Side-chain replacements in a minibinder against nucleoside diphosphate kinase

The target is nucleoside diphosphate kinase from Lactobacillales.

Target sequence: MGQERTLILVKPDGVSQGHIGEVITRLERKGYQIEALKVTYATRAQLDQHYQDKIDKPFYPEMVKYMQEGPIVAIIASGISVVDVFRRMAGQTNVLEADFGTIRGDFGRQWSDGVMRNVVHSSDSVEHAEREIGIWFN

Starting binder sequence: GVLIVRQDEDGTVTVSDEDGRPVLIMRFRRPVTKRQLLREAEDEFRDLLQEARAKGLRDEDDQEGLQILKNVMQRLRRAIAADEAAARRR

Co-folded model of the target and the binder:
Amino acid sequence: MGQERTLILVKPDGVSQGHIGEVITRLERKGYQIEALKVTYATRAQLDQHYQDKIDKPFYPEMVKYMQEGPIVAIIASGISVVDVFRRMAGQTNVLEADFGTIRGDFGRQWSDGVMRNVVHSSDSVEHAEREIGIWFN
Amino acid sequence: GVLIVRQDEDGTVTVSDEDGRPVLIMRFRRPVTKRQLLREAEDEFRDLLQEARAKGLRDEDDQEGLQILKNVMQRLRRAIAADEAAARRR
């Protein structure tokens, strides 16, 4: 359980709904360091690398469309167990099932267009976190 | 929202939202009906669910994909019902 890094993305709905500050605050309140932070626009090349095992799926266009709806915020956070802890802080992927107290449970919304938007991306392992950091902060 | 279904000459079927943004793309060797497209989306949902279960349901991108497919299937079913109702009135 050594020091590790994770990649966090505040997705376009998290940015447009004004939740960037809340994500930062929860990280710092939990005692994690913010190693890097930037506002960026996801390119198709970045998304293809990020979602590489999904690019041939017929639903991939919806994933790209969502992530390119507006700017995102990329964050490198570091600390003991940060990958698993931030996944818990983010909550369940379906925002309608996410517990209150989690980012998705508190800030996730049902949208009238039926698109599931879930506020943040959270790396699912240390190995994936390091690969994803390389994609978004190269 | 309303889904728009278009099939190109090369067999690519694009399902788009009302703003023209693609939400699903599939390829067929021949023209397909909305009902055939629905069956293919249902097959893709089943296949993805099997893949997701093999990974212990922990892959969030799989969960997002399953929800996208579910939403498209629901909208296709509504569009098919509307087409069939309109056809009965003629």
């Amino acid at each position: 359980m050594g020091q590790e890094r994770t990649l966090i993305l505040v997705k376009p709905d998290g940015v447009s709904q004004g939740h960037i500050g809340e994500v930062i605050t929860r990280l710092e309140r939990k005692g994690y360091q913010i190693e890097a932070l930037k506002v960026t626009y996801a390119t198709r090349a970045q998304l293809d690398q990020h979602y590489q095992d999904k690019i041939d799926k017929p639903f991939y266009p919806e994933m790209v469309k969502y992530m390119q709806e507006g700017p995102i915020v990329a964050i490198i956070a570091s600390g003991i167990s940060v990958v698993d802890v931030f996944r818990r802080m983010a909550g369940q992927t379906n925002v309608l099932e996410a517990d209150f107290g989690t980012i998705r449970g508190d800030f996730g919304r049902q949208w009238s267009d039926g698109v599931m938007r879930n506020v943040v991306h959270s790396s699912d392992s240390v190995e994936h976190a390091e690969r994803e950091i390389g994609i978004w902060f190269n | 929202g309303v889904l728009i279904v278009r099939q190109d000459e090369d067999g690519t079927v694009t399902v788009s939202d009302e703003d023209g943004r693609p939400v699903l793309i599939m390829r067929f060797r021949r023209p397909v009906t909305k009902r055939q497209l629905l069956r293919e989306a249902e097959d893709e949902f089943r296949d993805l669910l099997q893949e997701a279960r093999a990974k212990g349901l922990r892959d969030e991108d799989d969960q997002e994909g399953l929800q996208i497919l579910k939403n498209v299937m629901q909208r296709l079913r509504r569009a098919i019902a509307a087409d069939e109702a309109a056809a009965r009135r003629r």

Every structure and every effect on binding described here is predicted by computation rather than measured.

Once I68L is introduced, the design becomes a weaker binder in the prediction. Binder I68, on the second helix, rests against target F59 and E62. Leucine keeps both and also reaches target M63, but binder L24 loses target F59 and binder E64 loses target M116. New contacts from binder E60 to target R87 and from binder E64 to target T93 apparently do not compensate. The different branching may unsettle the neighbouring packing, and isoleucine stays.

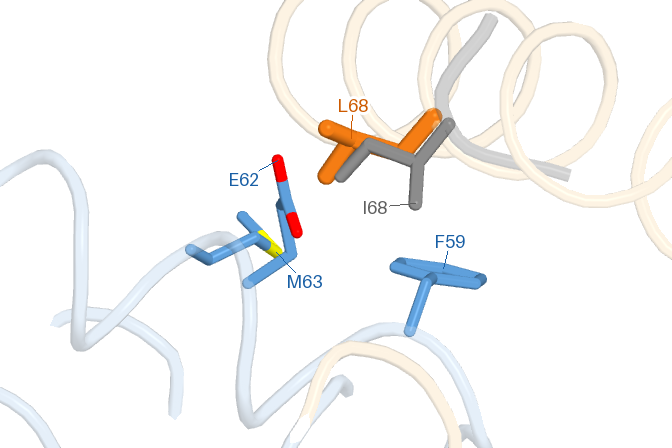
I68L, with the old side chain in gray, the new one in orange, and target F59, E62 and M63 in blue. Dashes in these pictures mark polar contacts in a single prediction; the description keeps to bonds found in a majority of the models.

The thing to know about R21Y is that it leaves the predicted interaction with the target about where it was. This binder loop position lies against target K65 as either arginine or tyrosine. Elsewhere, binder R58 gains a salt bridge to target D84 and a hydrogen bond to the backbone of target D124, with no clear benefit. The starting sequence remains the best design so far.

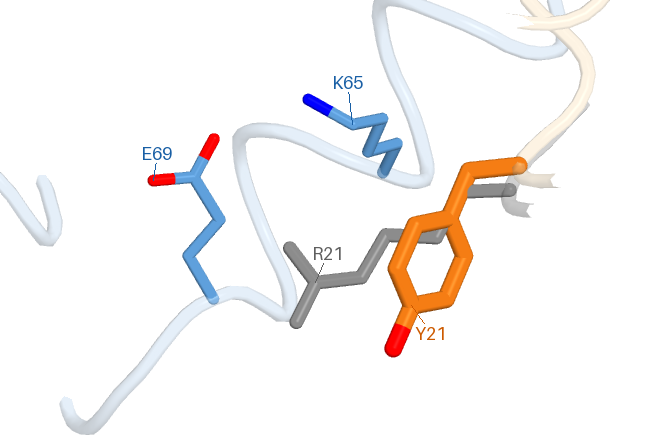
R21Y, shown with target K65 and E69.

If E64W goes ahead, the mutant is expected to roughly match the best design so far. Binder E64, on the second helix, forms a salt bridge with target K11, hydrogen-bonds to target N118 and touches target M116. Tryptophan gives up the polar bonds and nestles among target Y51, M63, Y66, M67 and M116. The added hydrophobic contact plausibly just pays for what is lost, and glutamate is retained.

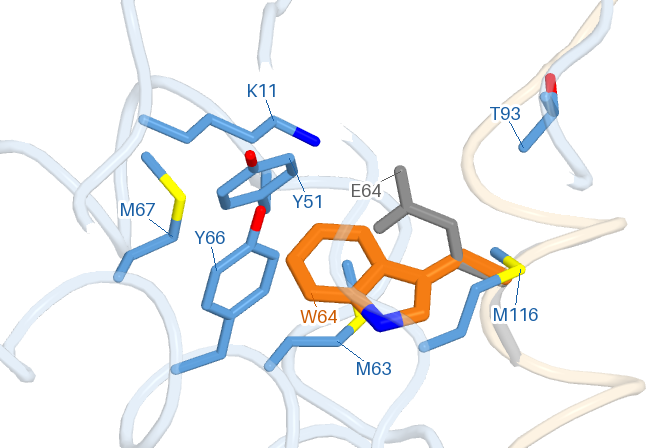
E64W, shown with target K11, Y51, M63, Y66, M67 and M116.

K70L probably leaves the binder holding the target about as tightly, going by the model. Neither lysine nor leucine makes a lasting target contact from this spot on the second helix. Binder N71 loses its hydrogen bond to the backbone of target G114, seemingly at little cost. The replacement is not carried forward.

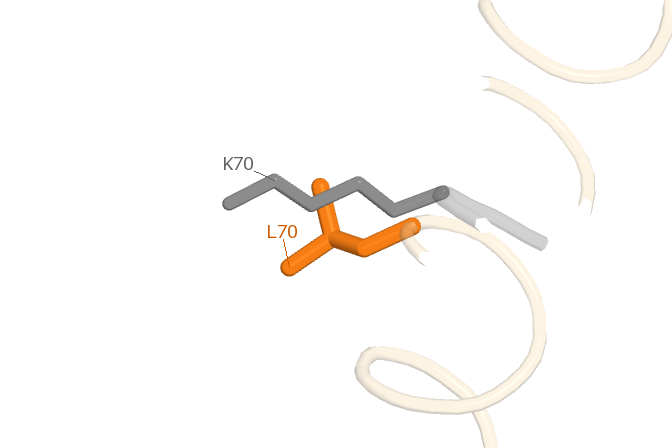
K70L, with no target residue near enough to draw.

Flagging V23I+Q50R: predicted to bind more tightly than the best design so far. Binder position 23, on the third strand, contacts target E62 before and after, while position 50, on the first helix, has no steady target partner in either form. Binder P22 also loses its contact with target P61. Isoleucine adds a carbon while keeping the branching that suits a strand, but the contacts do not explain the gain, and neither replacement can be credited alone. Both are carried forward.

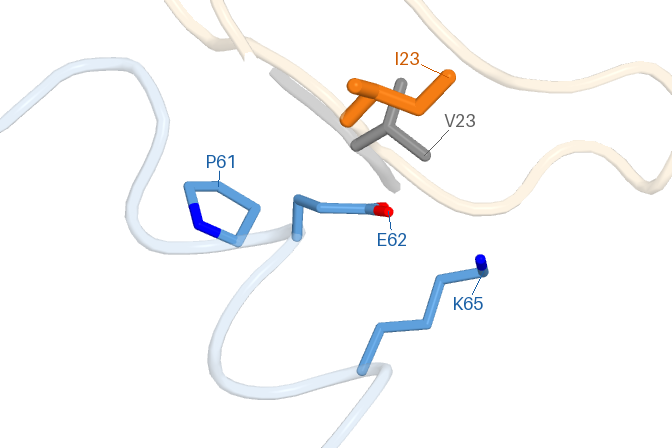
V23I, shown with target P61, E62 and K65.

Once D61E is introduced, the modelled binder is neither clearly tighter nor clearly weaker. Binder D61, early in the second helix, sits against target Y51, K54 and M63, and glutamate keeps the same partners. The site seems to accept a longer acid without rewarding it, so aspartate stays.

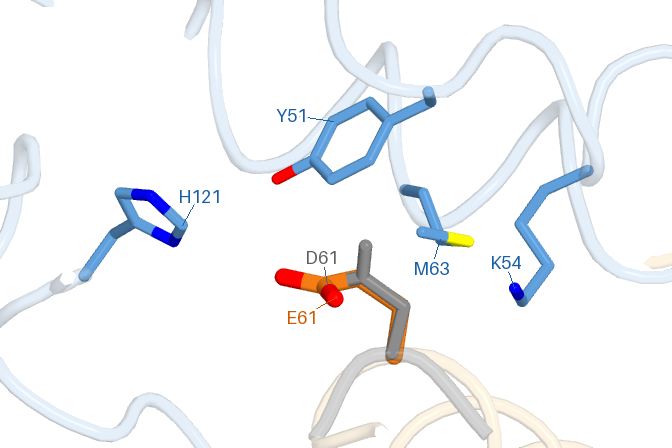
D61E, shown with target Y51, K54, M63 and H121.

The thing to know about L24R is that it weakens the predicted interaction. Binder L24, on the third strand, lies across target P58 and F59, a nonpolar surface well suited to leucine. Arginine only grazes P58. Its neighbours suffer too: binder I25 loses its backbone hydrogen bond to target P58, and binder M26 loses contact with that proline. Farther off, binder R58 loses a hydrogen bond to target R87, while binder E60 gains a salt bridge to it. The leucine likely holds this strand against the target, and it is kept.

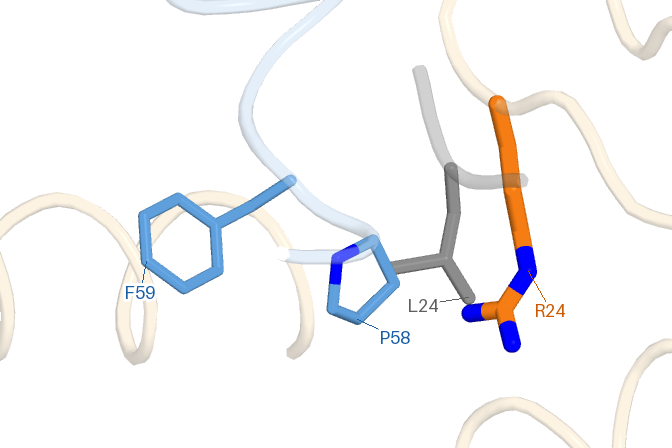
L24R, shown with target P58 and F59.

If D62Y goes ahead, the best design so far is expected to remain the better binder. Binder D62, on the second helix, makes a salt bridge with target K54, whereas tyrosine merely leans on that lysine. Binder D61 picks up a salt bridge to target K54, and binder K55 no longer holds its like charge near it, yet the mutant still falls behind. That suggests the charge pair is particularly well placed at position 62, so aspartate stays.

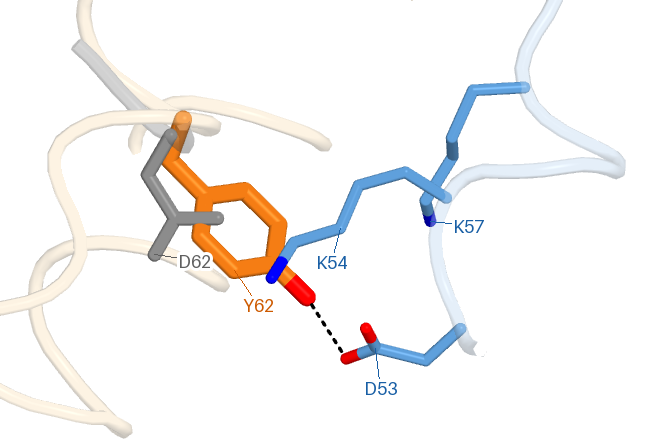
D62Y, shown with target D53, K54 and K57.

G65M probably leaves the binder holding the target far less tightly, according to the prediction. Binder G65, on the second helix, just brushes target F59. Methionine reaches target K54, F59 and M63, but binder D61 loses its own contacts with K54 and M63. A new salt bridge from binder E60 to target R87 does not rescue the mutant. Glycine's lack of a side chain likely lets the helix sit close to the target, so the added contacts may really be crowding. Glycine is retained.

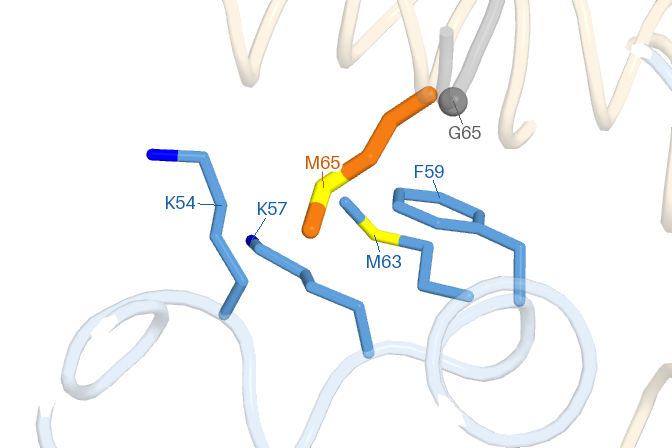
G65M, shown with target K54, K57, F59 and M63.

Flagging Q63I: computed to be tighter than the best design so far. Both side chains meet target T93 from the binder's second helix, and isoleucine may be the better match for the threonine's methyl group. The surrounding changes are mixed, which leaves that explanation tentative. Binder N71 gains contact with target G114, binder E64 loses target M116, and binder D61 comes near the like charge of target D53. Q63I is carried forward with V23I+Q50R.

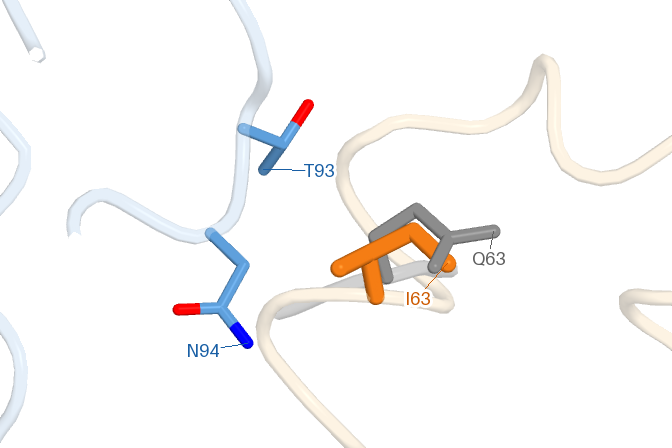
Q63I, shown with target T93 and N94.

Once R21M is introduced, the design becomes a tighter binder in the model. Methionine lies along target K65 as arginine did, and binder D19 gains a salt bridge to that lysine. Removing a positive charge beside K65 could help, but tyrosine also removed it, in the starting sequence, without a gain. The flexible methionine may be better at following the lysine's carbon chain while leaving its charged tip available. R21M joins the best design so far.

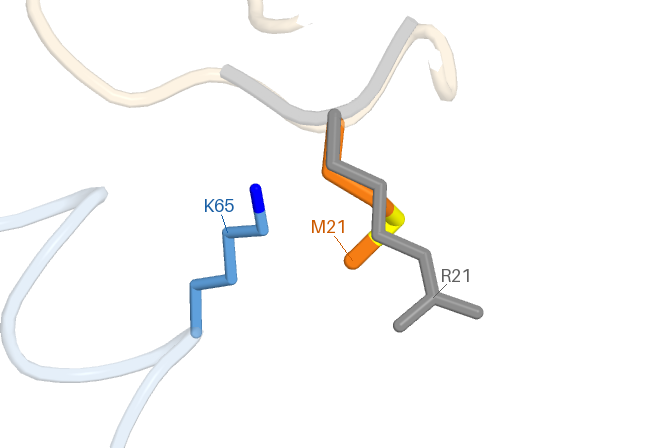
R21M, shown with target K65.

The thing to know about L3I+R29K is that it leaves the computed binding essentially alone. Both are conservative replacements in binder loops, with no lasting target contact before or after. Binder R75 gains a hydrogen bond to the backbone of target D113, while binder D19 loses its salt bridge to target K65 and binder I23 loses a backbone hydrogen bond with target E62. These shifts may offset one another, and neither replacement is kept.

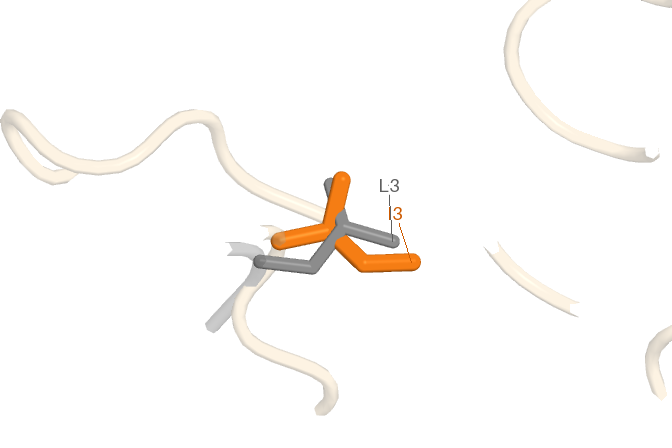
L3I, with no target residue near enough to draw.

If D43E+F45Y goes ahead, the mutant is predicted to be about level with the best design so far. Both positions are on the binder's first helix, and neither engages the target steadily in either form. Swapping acid for acid and aromatic for aromatic at such positions presumably changes little that the target can sense. The pair is not adopted.

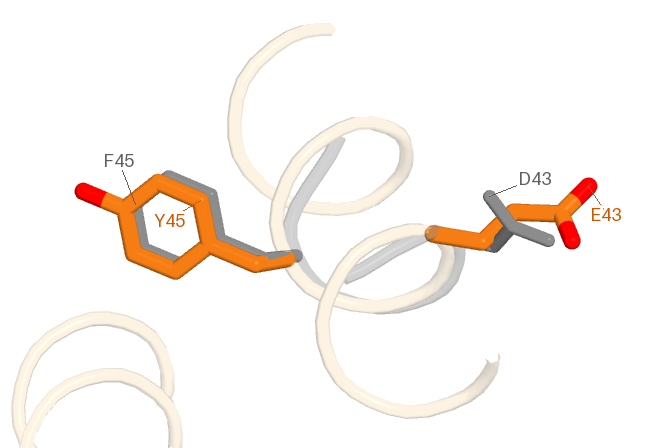
D43E+F45Y, with no target residue close enough to appear.

E44V probably leaves the modelled binding about as tight as before. Binder E44, on the first helix, touches target P58, and so does valine. This contact appears to rely on the side chain's carbon atoms more than on its charge. Glutamate stays.

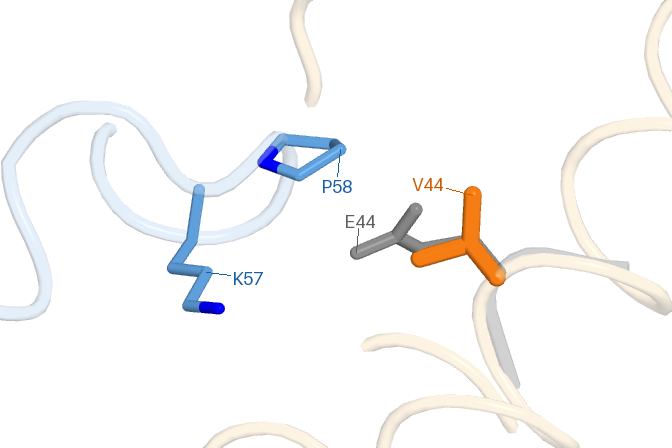
E44V, shown with target K57 and P58.

Flagging G65I: predicted to be far looser than the best design so far. Where binder G65 made only glancing contact with target F59, the isoleucine mutant cannot be placed on the target reliably, so there are no new contacts to interpret. Together with the methionine result, this suggests that the second helix has no room for bulk here. Glycine is kept.

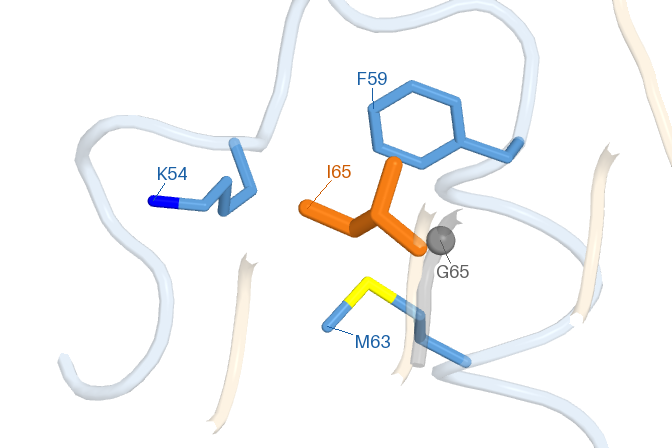
G65I, shown with target K54, F59 and M63.

Once E44N+G65N is introduced, the design becomes a far weaker binder in the prediction. Beforehand, binder E44 touches target P58 and binder G65 skims target F59. Afterwards, no trustworthy bound arrangement emerges. G65N is the likelier cause, since position 44 tolerated valine and the other replacements of G65 fared very badly, but this mutant does not separate the two. Neither is kept.

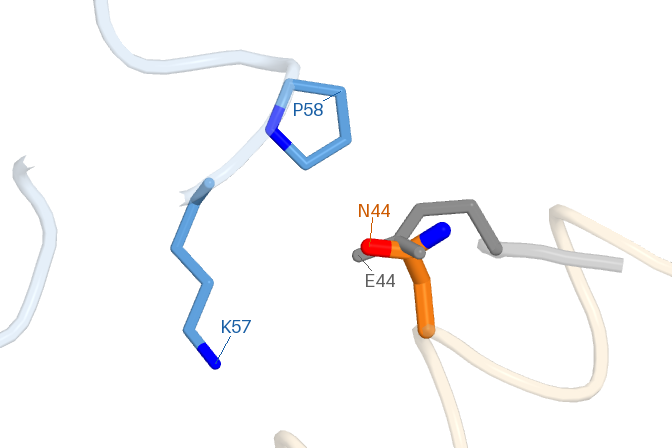
E44N, shown with target K57 and P58.

The best design overall carries R21M+V23I+Q50R+Q63I. It is predicted to bind far better than the starting design, and its interface is modelled with confidence.

Final binder sequence: GVLIVRQDEDGTVTVSDEDGMPILIMRFRRPVTKRQLLREAEDEFRDLLREARAKGLRDEDDIEGLQILKNVMQRLRRAIAADEAAARRR

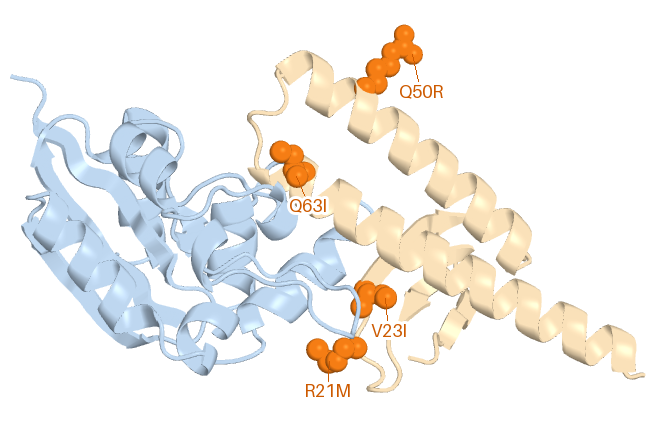
The whole final complex, with the target in pale blue, the binder in pale orange, and the side chains that differ from the start as orange spheres.

Against this target, the predictions favor a close nonpolar fit around target P58 and F59. Binder L24, M26, L48, I68 and L69 supply it, while binder I23 and I25 tie the strand down through backbone hydrogen bonds to target E62 and P58. Within that patch, the binder does better with leucine than arginine at 24, better with isoleucine than leucine at 68, and far better with glycine at 65 than with methionine or isoleucine.

Around the patch, the favored design pairs binder acids with target bases: D17 and D19 with K65, E51 with K57, D59 and D62 with K54, E60 with R104, and E64 with K11. The predictions also reward methionine at binder position 21, beside target K65, and isoleucine at 63, beside target T93. V23I+Q50R is supported only as a pair. Valine at binder position 44, glutamate at 61 and tryptophan at 64 are tolerated without a predicted gain. What the predictions argue against is putting arginine in place of binder L24, trading the salt bridge of binder D62 for an aromatic contact, and above all adding bulk at binder position 65.